Editing a minibinder against an archaeal ArsR family transcriptional regulator

Target sequence: MSIKGLVKPCRTVSTIDGKAVFDEERIQELSRRIKSLASPIRLKILKLLMDQGELCVCEIEKALGLKQSKVSYHLALLMQGGVIKRRESGPWSYYSLNGESSLTLNLDSLR

Starting binder, 88 residues: DEEDEELSADEIVEILPSLFNFTEEEAKEFKEIAKIVKKGDVKKAEKKFEKFSKRVEKRFKKEKIFKSSPKSAIPLLKLIFQVFIFLN

The two are predicted to dock like this:
Amino acid sequence: MSIKGLVKPCRTVSTIDGKAVFDEERIQELSRRIKSLASPIRLKILKLLMDQGELCVCEIEKALGLKQSKVSYHLALLMQGGVIKRRESGPWSYYSLNGESSLTLNLDSLR
Amino acid sequence: DEEDEELSADEIVEILPSLFNFTEEEAKEFKEIAKIVKKGDVKKAEKKFEKFSKRVEKRFKKEKIFKSSPKSAIPLLKLIFQVFIFLN
Repeated sequence: MSIKGLVKPCRTVSTIDGKAVFDEERIQELSRRIKSLASPIRLKILKLLMDQGELCVCEIEKALGLKQSKVSYHLALLMQGGVIKRRESGPWSYYSLNGESSLTLNLDSLR
Repeated sequence: DEEDEELSADEIVEILPSLFNFTEEEAKEFKEIAKIVKKGDVKKAEKKFEKFSKRVEKRFKKEKIFKSSPKSAIPLLKLIFQVFIFLN
């Protein structure tokens, strides 16, 4: 609503069944993605992965000067957001950016 | 000892150019697109960003800036831009 002499009508939002219907699973998925990206540490991890391709936890620890438990926590959040993927090779876990289809965010379903 | 803090929409705009190795010209163009988002003209901003992202993608491919393929860097850029729109 504008105060400058413009009045915007409050339109009724209609849906199927006469009530607002939300795709709760989709909303929670988008929420996890947004939260995974809203961190300086996690953005630094993503920068490292863009620059290097694939890294293990120890390489990320050294690059950021962080303890393993803190790096693992942030990697878990990025995994929950679907932004990175993990590859196992023996006892080692390697992380890289997810593929194009996994990184796609369709905001049209929210508008 | 770095404290993990949530980033605001403005902080995302500030970080994005260095995160994706934008040129000075690309950083200026992105900041203009971000201003359009802040004014609420999201459809105009999205149109400008789509053209912008295609130009950036061509440069990333030509210069081989990242070891990750452009198939990952450009979708990530688009994802972060959509988060910026959502937070505004």

The site was largely helical. Binder helix 1 lay against the target's Leu43, Lys47 and Met50, while helix 4 reached Ile34, Leu37, Leu46, Leu97 and Leu103. Binder loops formed backbone hydrogen bonds with target Ala38 and Met50.

All structures and outcomes here were computed, and none was tested experimentally. Each mutant was built on the best design so far, the parent sequence, and replaced it only if predicted to be better. Edits always refer to the binder.

1. I15V/L76F/L79I changed Ile15 in helix 1, which touched target Leu43, and two helix 4 leucines: Leu76, against target Leu46, Met50 and Leu97, and Leu79, against target Leu37 and Leu105. The mutant was predicted to bind worse than the parent sequence. Val15 hardly reached Leu43, Phe76 left Met50, and Ile79 shifted to target Arg33 and Leu103. Any of these could have been responsible.

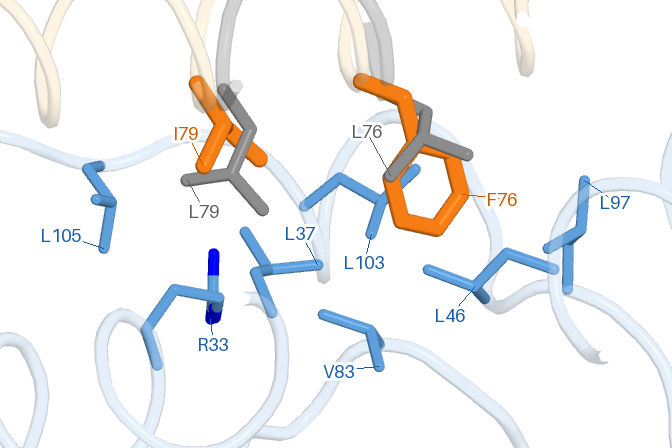
L76F and L79I near target Leu37, Leu46 and Leu97, with old side chains gray, new ones orange and target residues blue. Each close-up shows one of several predicted models, with close polar atoms joined by dashes; the text counts only contacts that most of the models share.

2. L19Y replaced a helix 1 leucine resting on target Leu43, Lys47 and Met50. The edit weakened predicted binding. Tyr19 added hydrogen bonds, but those from binder Asn21 to Lys47 and binder Lys67 to Met50 disappeared. The ring may have displaced its neighbours.

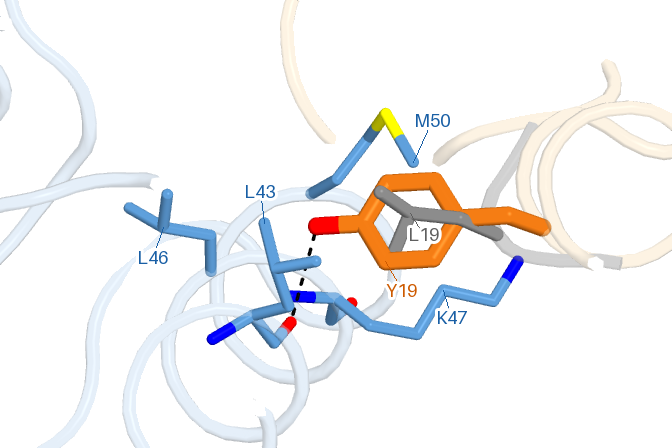
L19Y beside target Leu43, Lys47 and Met50.

3. E2S/L79I/Q82N altered loop residue Glu2, which grazed target Lys70, along with Leu79 and Gln82, both against target Leu105. The modelled grip was looser than before. Ser2 had no lasting contact, Ile79 again left target Leu37, and Asn82 only brushed target Leu107. Poorer helix 4 packing was a plausible cause.

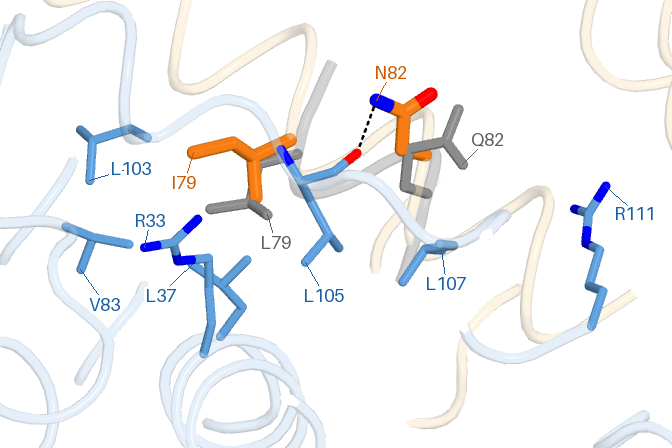
L79I and Q82N near target Leu37, Leu105 and Leu107.

4. E3D shortened a loop glutamate with no consistent partner. The target was expected to be bound as well as by the parent sequence. Asp3 met target His74, apparently to little benefit.

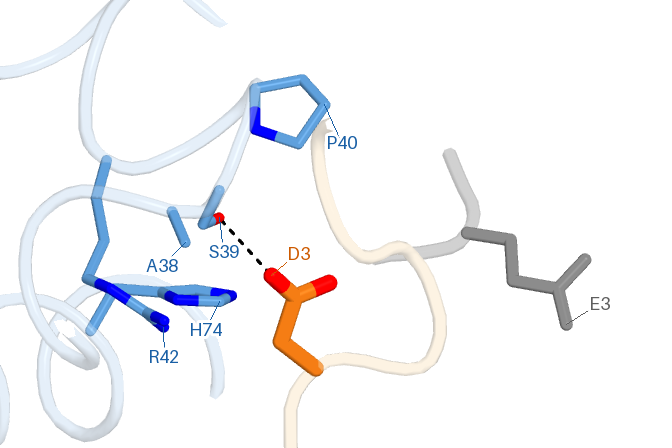
E3D near target Arg42 and His74, with the old binder superimposed on the new pose.

5. Q82L replaced the helix 4 glutamine lying against target Leu105. The computed complex appeared about as stable as before. Leu82 scarcely reached Leu105, so its added hydrophobicity probably found little use.

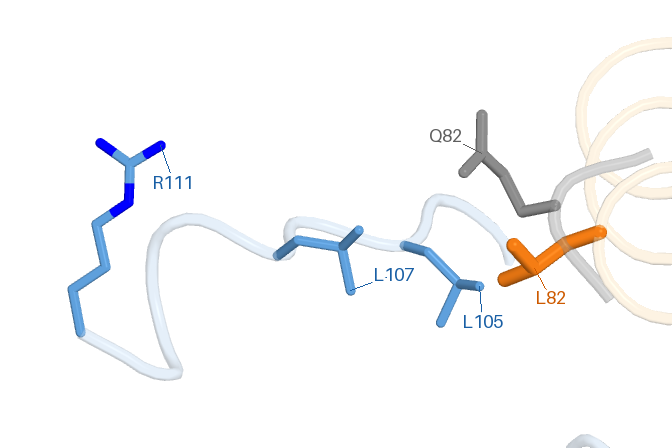
Q82L near target Leu105 and Leu107.

6. V83L enlarged a helix 4 valine that touched target Ile34. The model suggested lower affinity. Leu83 lay against target Leu37 instead, hinting that a shorter, beta-branched side chain fitted Ile34 better.

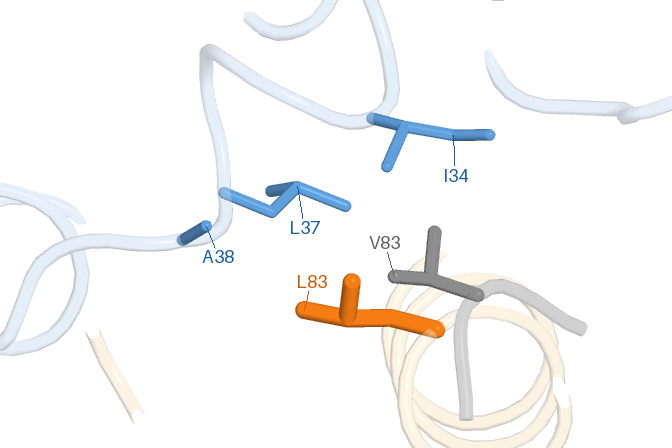
V83L beside target Ile34 and Leu37.

7. E2N/L19M/E46L changed Glu2, near target Lys70; Leu19, on target Leu43, Lys47 and Met50; and Glu46 in helix 3, away from the interface. Predicted binding did not differ from that of the parent sequence. Asn2 and Leu46 had no stable partners, while Met19 kept all three of leucine's, perhaps because it could flex into the same space.

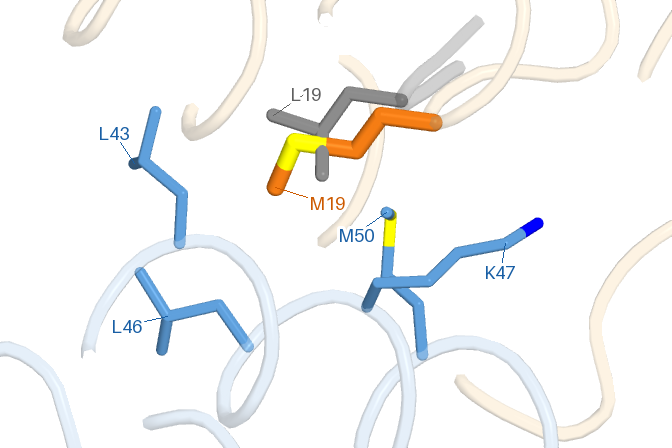
L19M beside target Leu43, Lys47 and Met50.

8. E5Q/L19W/F66W changed Leu19 and two loop residues: Glu5, against target Pro40, and Phe66, against target Met50. The edits greatly weakened predicted binding. The binder could not be placed reliably, so no contacts could be interpreted. Two tryptophans near Met50 might have been too bulky.

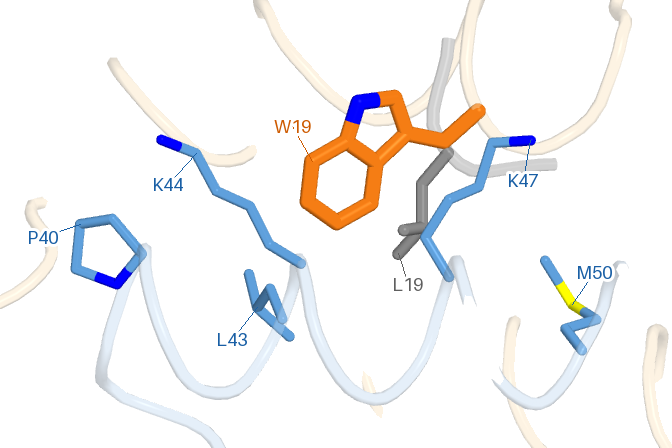
L19W with target Leu43, Lys47 and Met50.

9. E6I replaced a loop glutamate that skimmed target Ala38. The modelled grip was neither tighter nor looser. Ile6 reached target Lys35, but binder Leu79 traded partners, and the gains and losses may have cancelled.

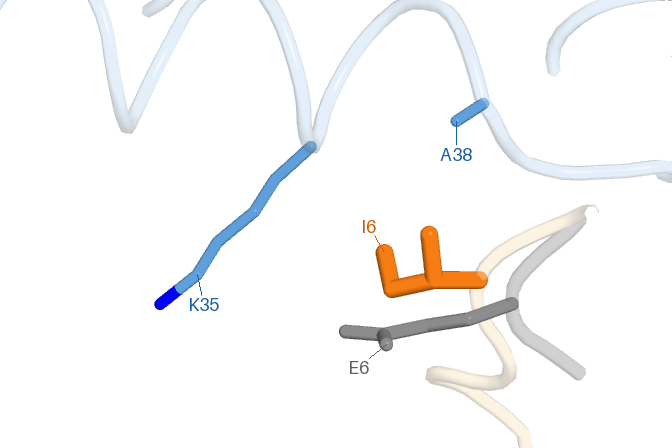
E6I near target Lys35 and Ala38.

10. L19I/E24D/V83T changed Leu19, on target Leu43, Lys47 and Met50; Glu24 in helix 2, which had no regular contact; and Val83, on target Ile34. The target was expected to be bound better, and this mutant became the parent sequence. Ile19 kept Leu43 and Lys47, Asp24 stayed clear, and Thr83, shaped like valine, kept Ile34. The contacts neither explained the gain nor singled out an edit.

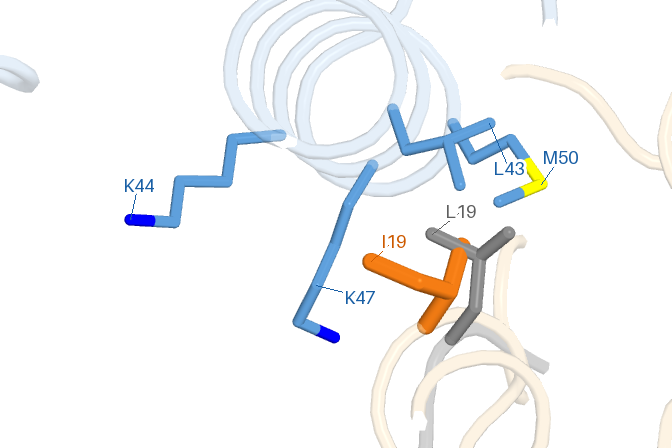
L19I beside target Leu43, Lys47 and Met50.

11. F20S/S68N/L76F altered three residues around target Met50: Phe20 in helix 1 and Leu76 packed against it, while loop residue Ser68 lightly touched it. The computed complex appeared far less stable. Ser20 lost contact, Asn68 hydrogen-bonded to the backbone of target Asp51, and Phe76 lost target Leu97. Removing hydrophobic cover from Met50 may have contributed.

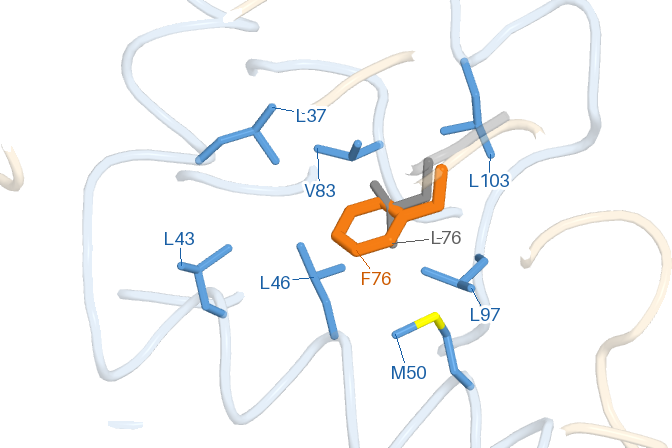
L76F among target Leu46, Met50 and Leu97.

12. A73V enlarged a helix 4 alanine at the fringe of target Met50. The model left affinity where it was. Val73 packed against Met50, which was perhaps already well enough covered.

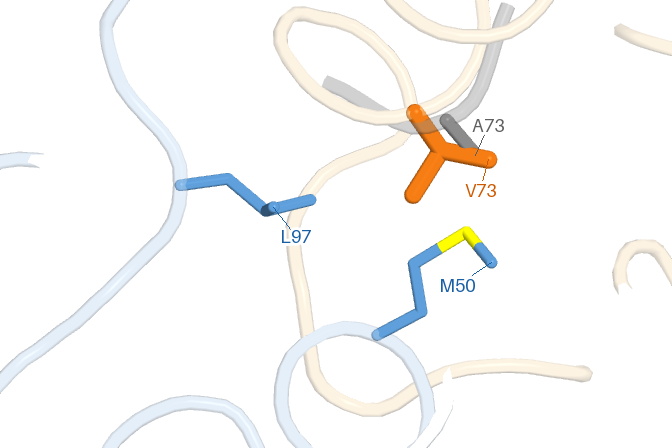
A73V near target Met50 and Leu97.

13. I19V/K71R/L76F changed Ile19, on target Leu43 and Lys47; Lys71 in helix 4, just reaching target Glu100; and Leu76, on target Leu46, Met50 and Leu97. The mutant was predicted to bind far worse than the parent sequence. Val19 made only glancing contacts, Arg71 held none, and Phe76 left Met50. Phe76 had now appeared in three weaker mutants, though never alone.

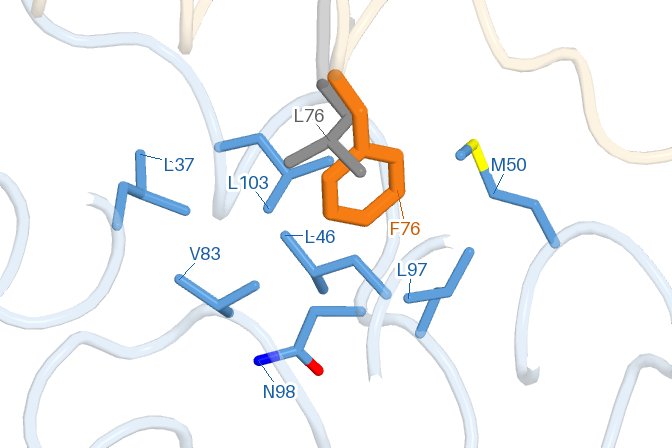
L76F among target Leu46, Met50, Val83 and Leu97.

14. E3D again shortened the unpartnered loop glutamate, now in the newer parent sequence. It had no effect on predicted binding. Asp3 merely brushed target Ile41 and Lys70, suggesting a loosely held loop.

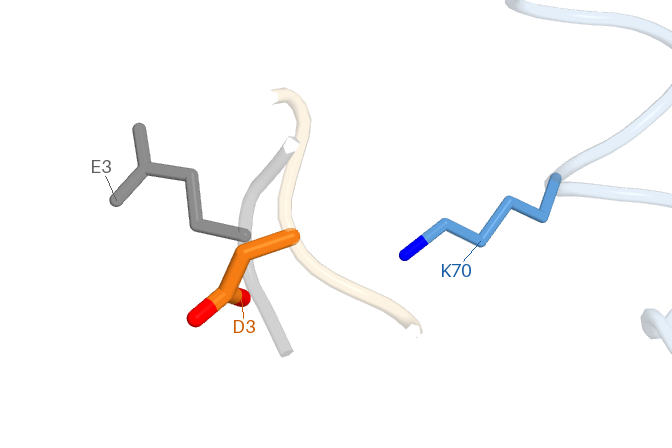
E3D near target Lys70.

15. I19L restored leucine where isoleucine touched target Leu43 and Lys47. The modelled grip was looser than before. Leu19 kept both partners, although binder Phe66 lost target Asp51. This isolated position 19 and suggested that isoleucine had contributed to mutant 10's gain, possibly through its branching.

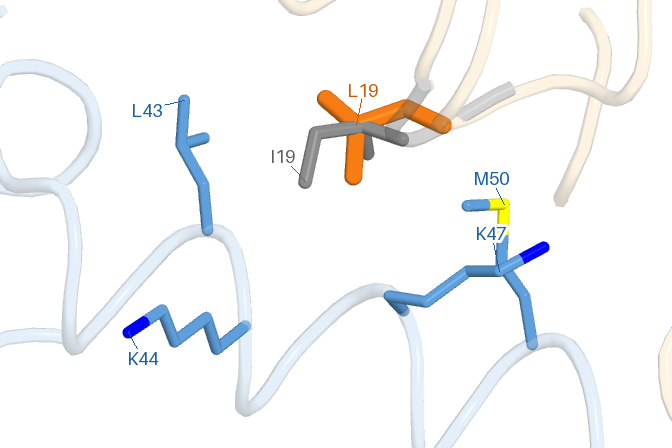
I19L beside target Leu43 and Lys47.

16. L7T replaced a loop leucine spanning target Ala38, Ser39, Pro40 and Leu43. The target was expected to be bound as well as before. Thr7 lost Leu43 but added hydrogen bonds to the Ala38 and Ser39 backbone, which may have compensated.

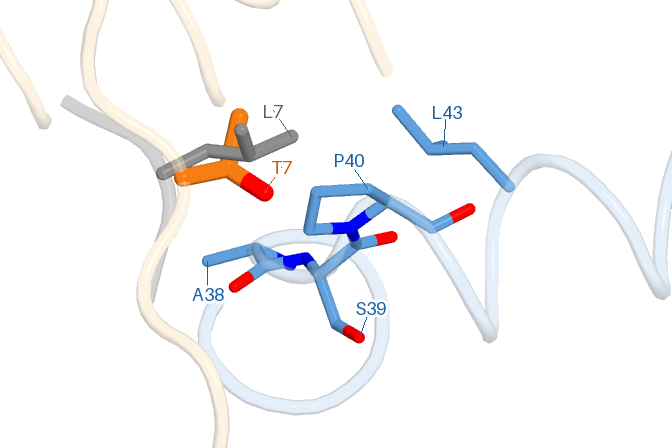
L7T beside target Ala38, Ser39, Pro40 and Leu43.

17. P75A replaced a helix 4 proline against target Glu100 and Leu103. The computed complex appeared more stable, and this mutant became the parent sequence. Ala75 kept both partners, while binder Lys71 gained Glu100 and binder Lys67 regained target Asp51 and Gln52. Alanine, which has the backbone NH that proline lacks, may have helped the helix settle.

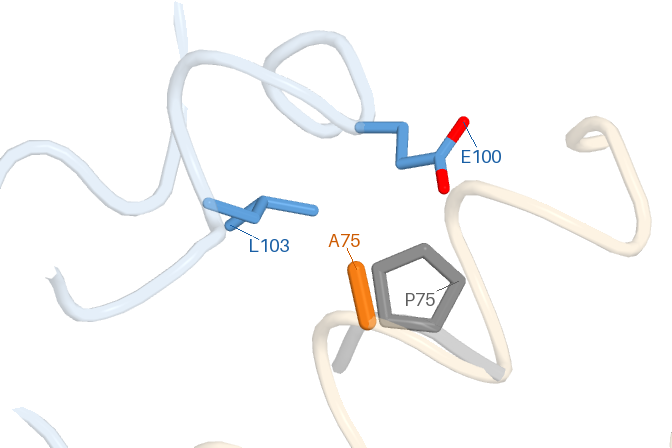
P75A beside target Glu100 and Leu103.

18. I19W put tryptophan where isoleucine met target Leu43 and Lys47. The model suggested much lower affinity. Trp19 also reached target Lys44, but binder Asn21 lost its hydrogen bond to Lys47, and binder Leu76 left target Met50. As with tyrosine, the ring probably disturbed neighbouring contacts.

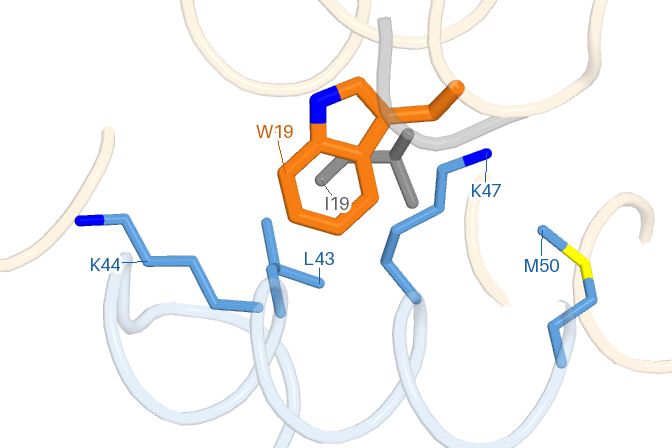
I19W beside target Leu43, Lys44 and Lys47.

19. E5R reversed the charge of a loop residue that grazed target Ala38, Ser39 and Pro40. The mutant was predicted to bind no differently from the parent sequence. Arg5 made the same faint contacts, so charge seemed unimportant there.

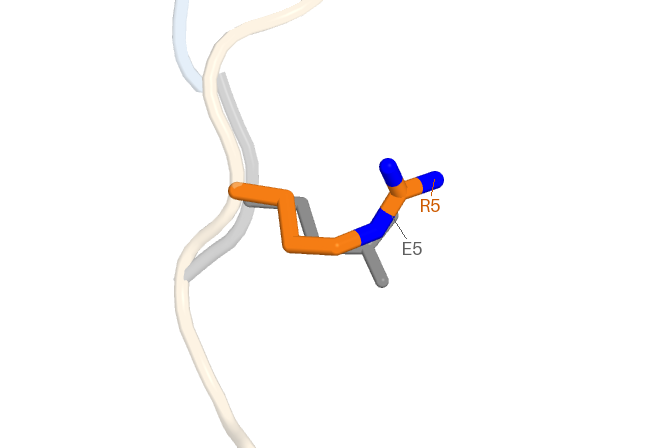
E5R, with no target residue close enough to be drawn.

The best design was mutant 17, carrying L19I/E24D/P75A/V83T. It was predicted to bind far better than the starting binder, with a confidently modelled interface.

Final sequence: DEEDEELSADEIVEILPSIFNFTDEEAKEFKEIAKIVKKGDVKKAEKKFEKFSKRVEKRFKKEKIFKSSPKSAIALLKLIFQTFIFLN

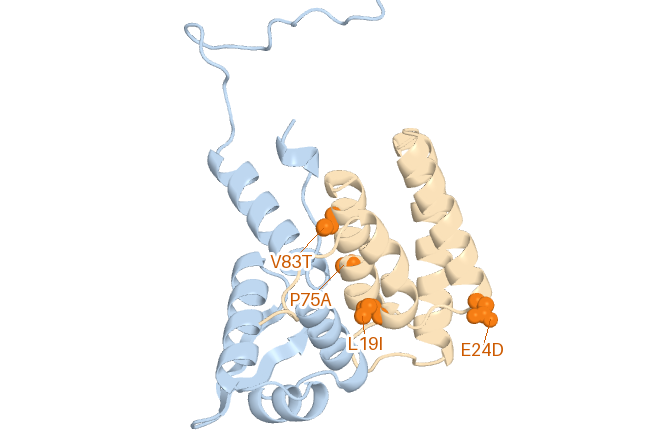
The final complex, with the target pale blue, the binder pale orange and side chains that differ from the start as orange spheres.

The predictions favored a closely fitted hydrophobic interface over added bulk. Against target Leu43 and Lys47, binder position 19 did best with isoleucine. Binder Phe20, Phe66 and Leu76 surrounded target Met50, and Leu79 covered target Leu37. Mutants that replaced these four fared worse, though always with other edits present. Position 75 preferred alanine to proline beside target Glu100 and Leu103, and position 83 suited short, branched valine or threonine against target Ile34.

Polar contacts framed this core: binder Asp4 formed a salt bridge with target Arg42, Asn21 hydrogen-bonded to target Lys47, and the backbones of Leu7, Lys67 and Ser68 paired with target Ala38 or Met50. Binder positions 3, 5, 6, 7, 73 and 82 tolerated the single edits tried. The predictions argued against aromatic rings at 19 and leucine at 83 and, less conclusively, against valine at 19, phenylalanine at 76 and isoleucine at 79.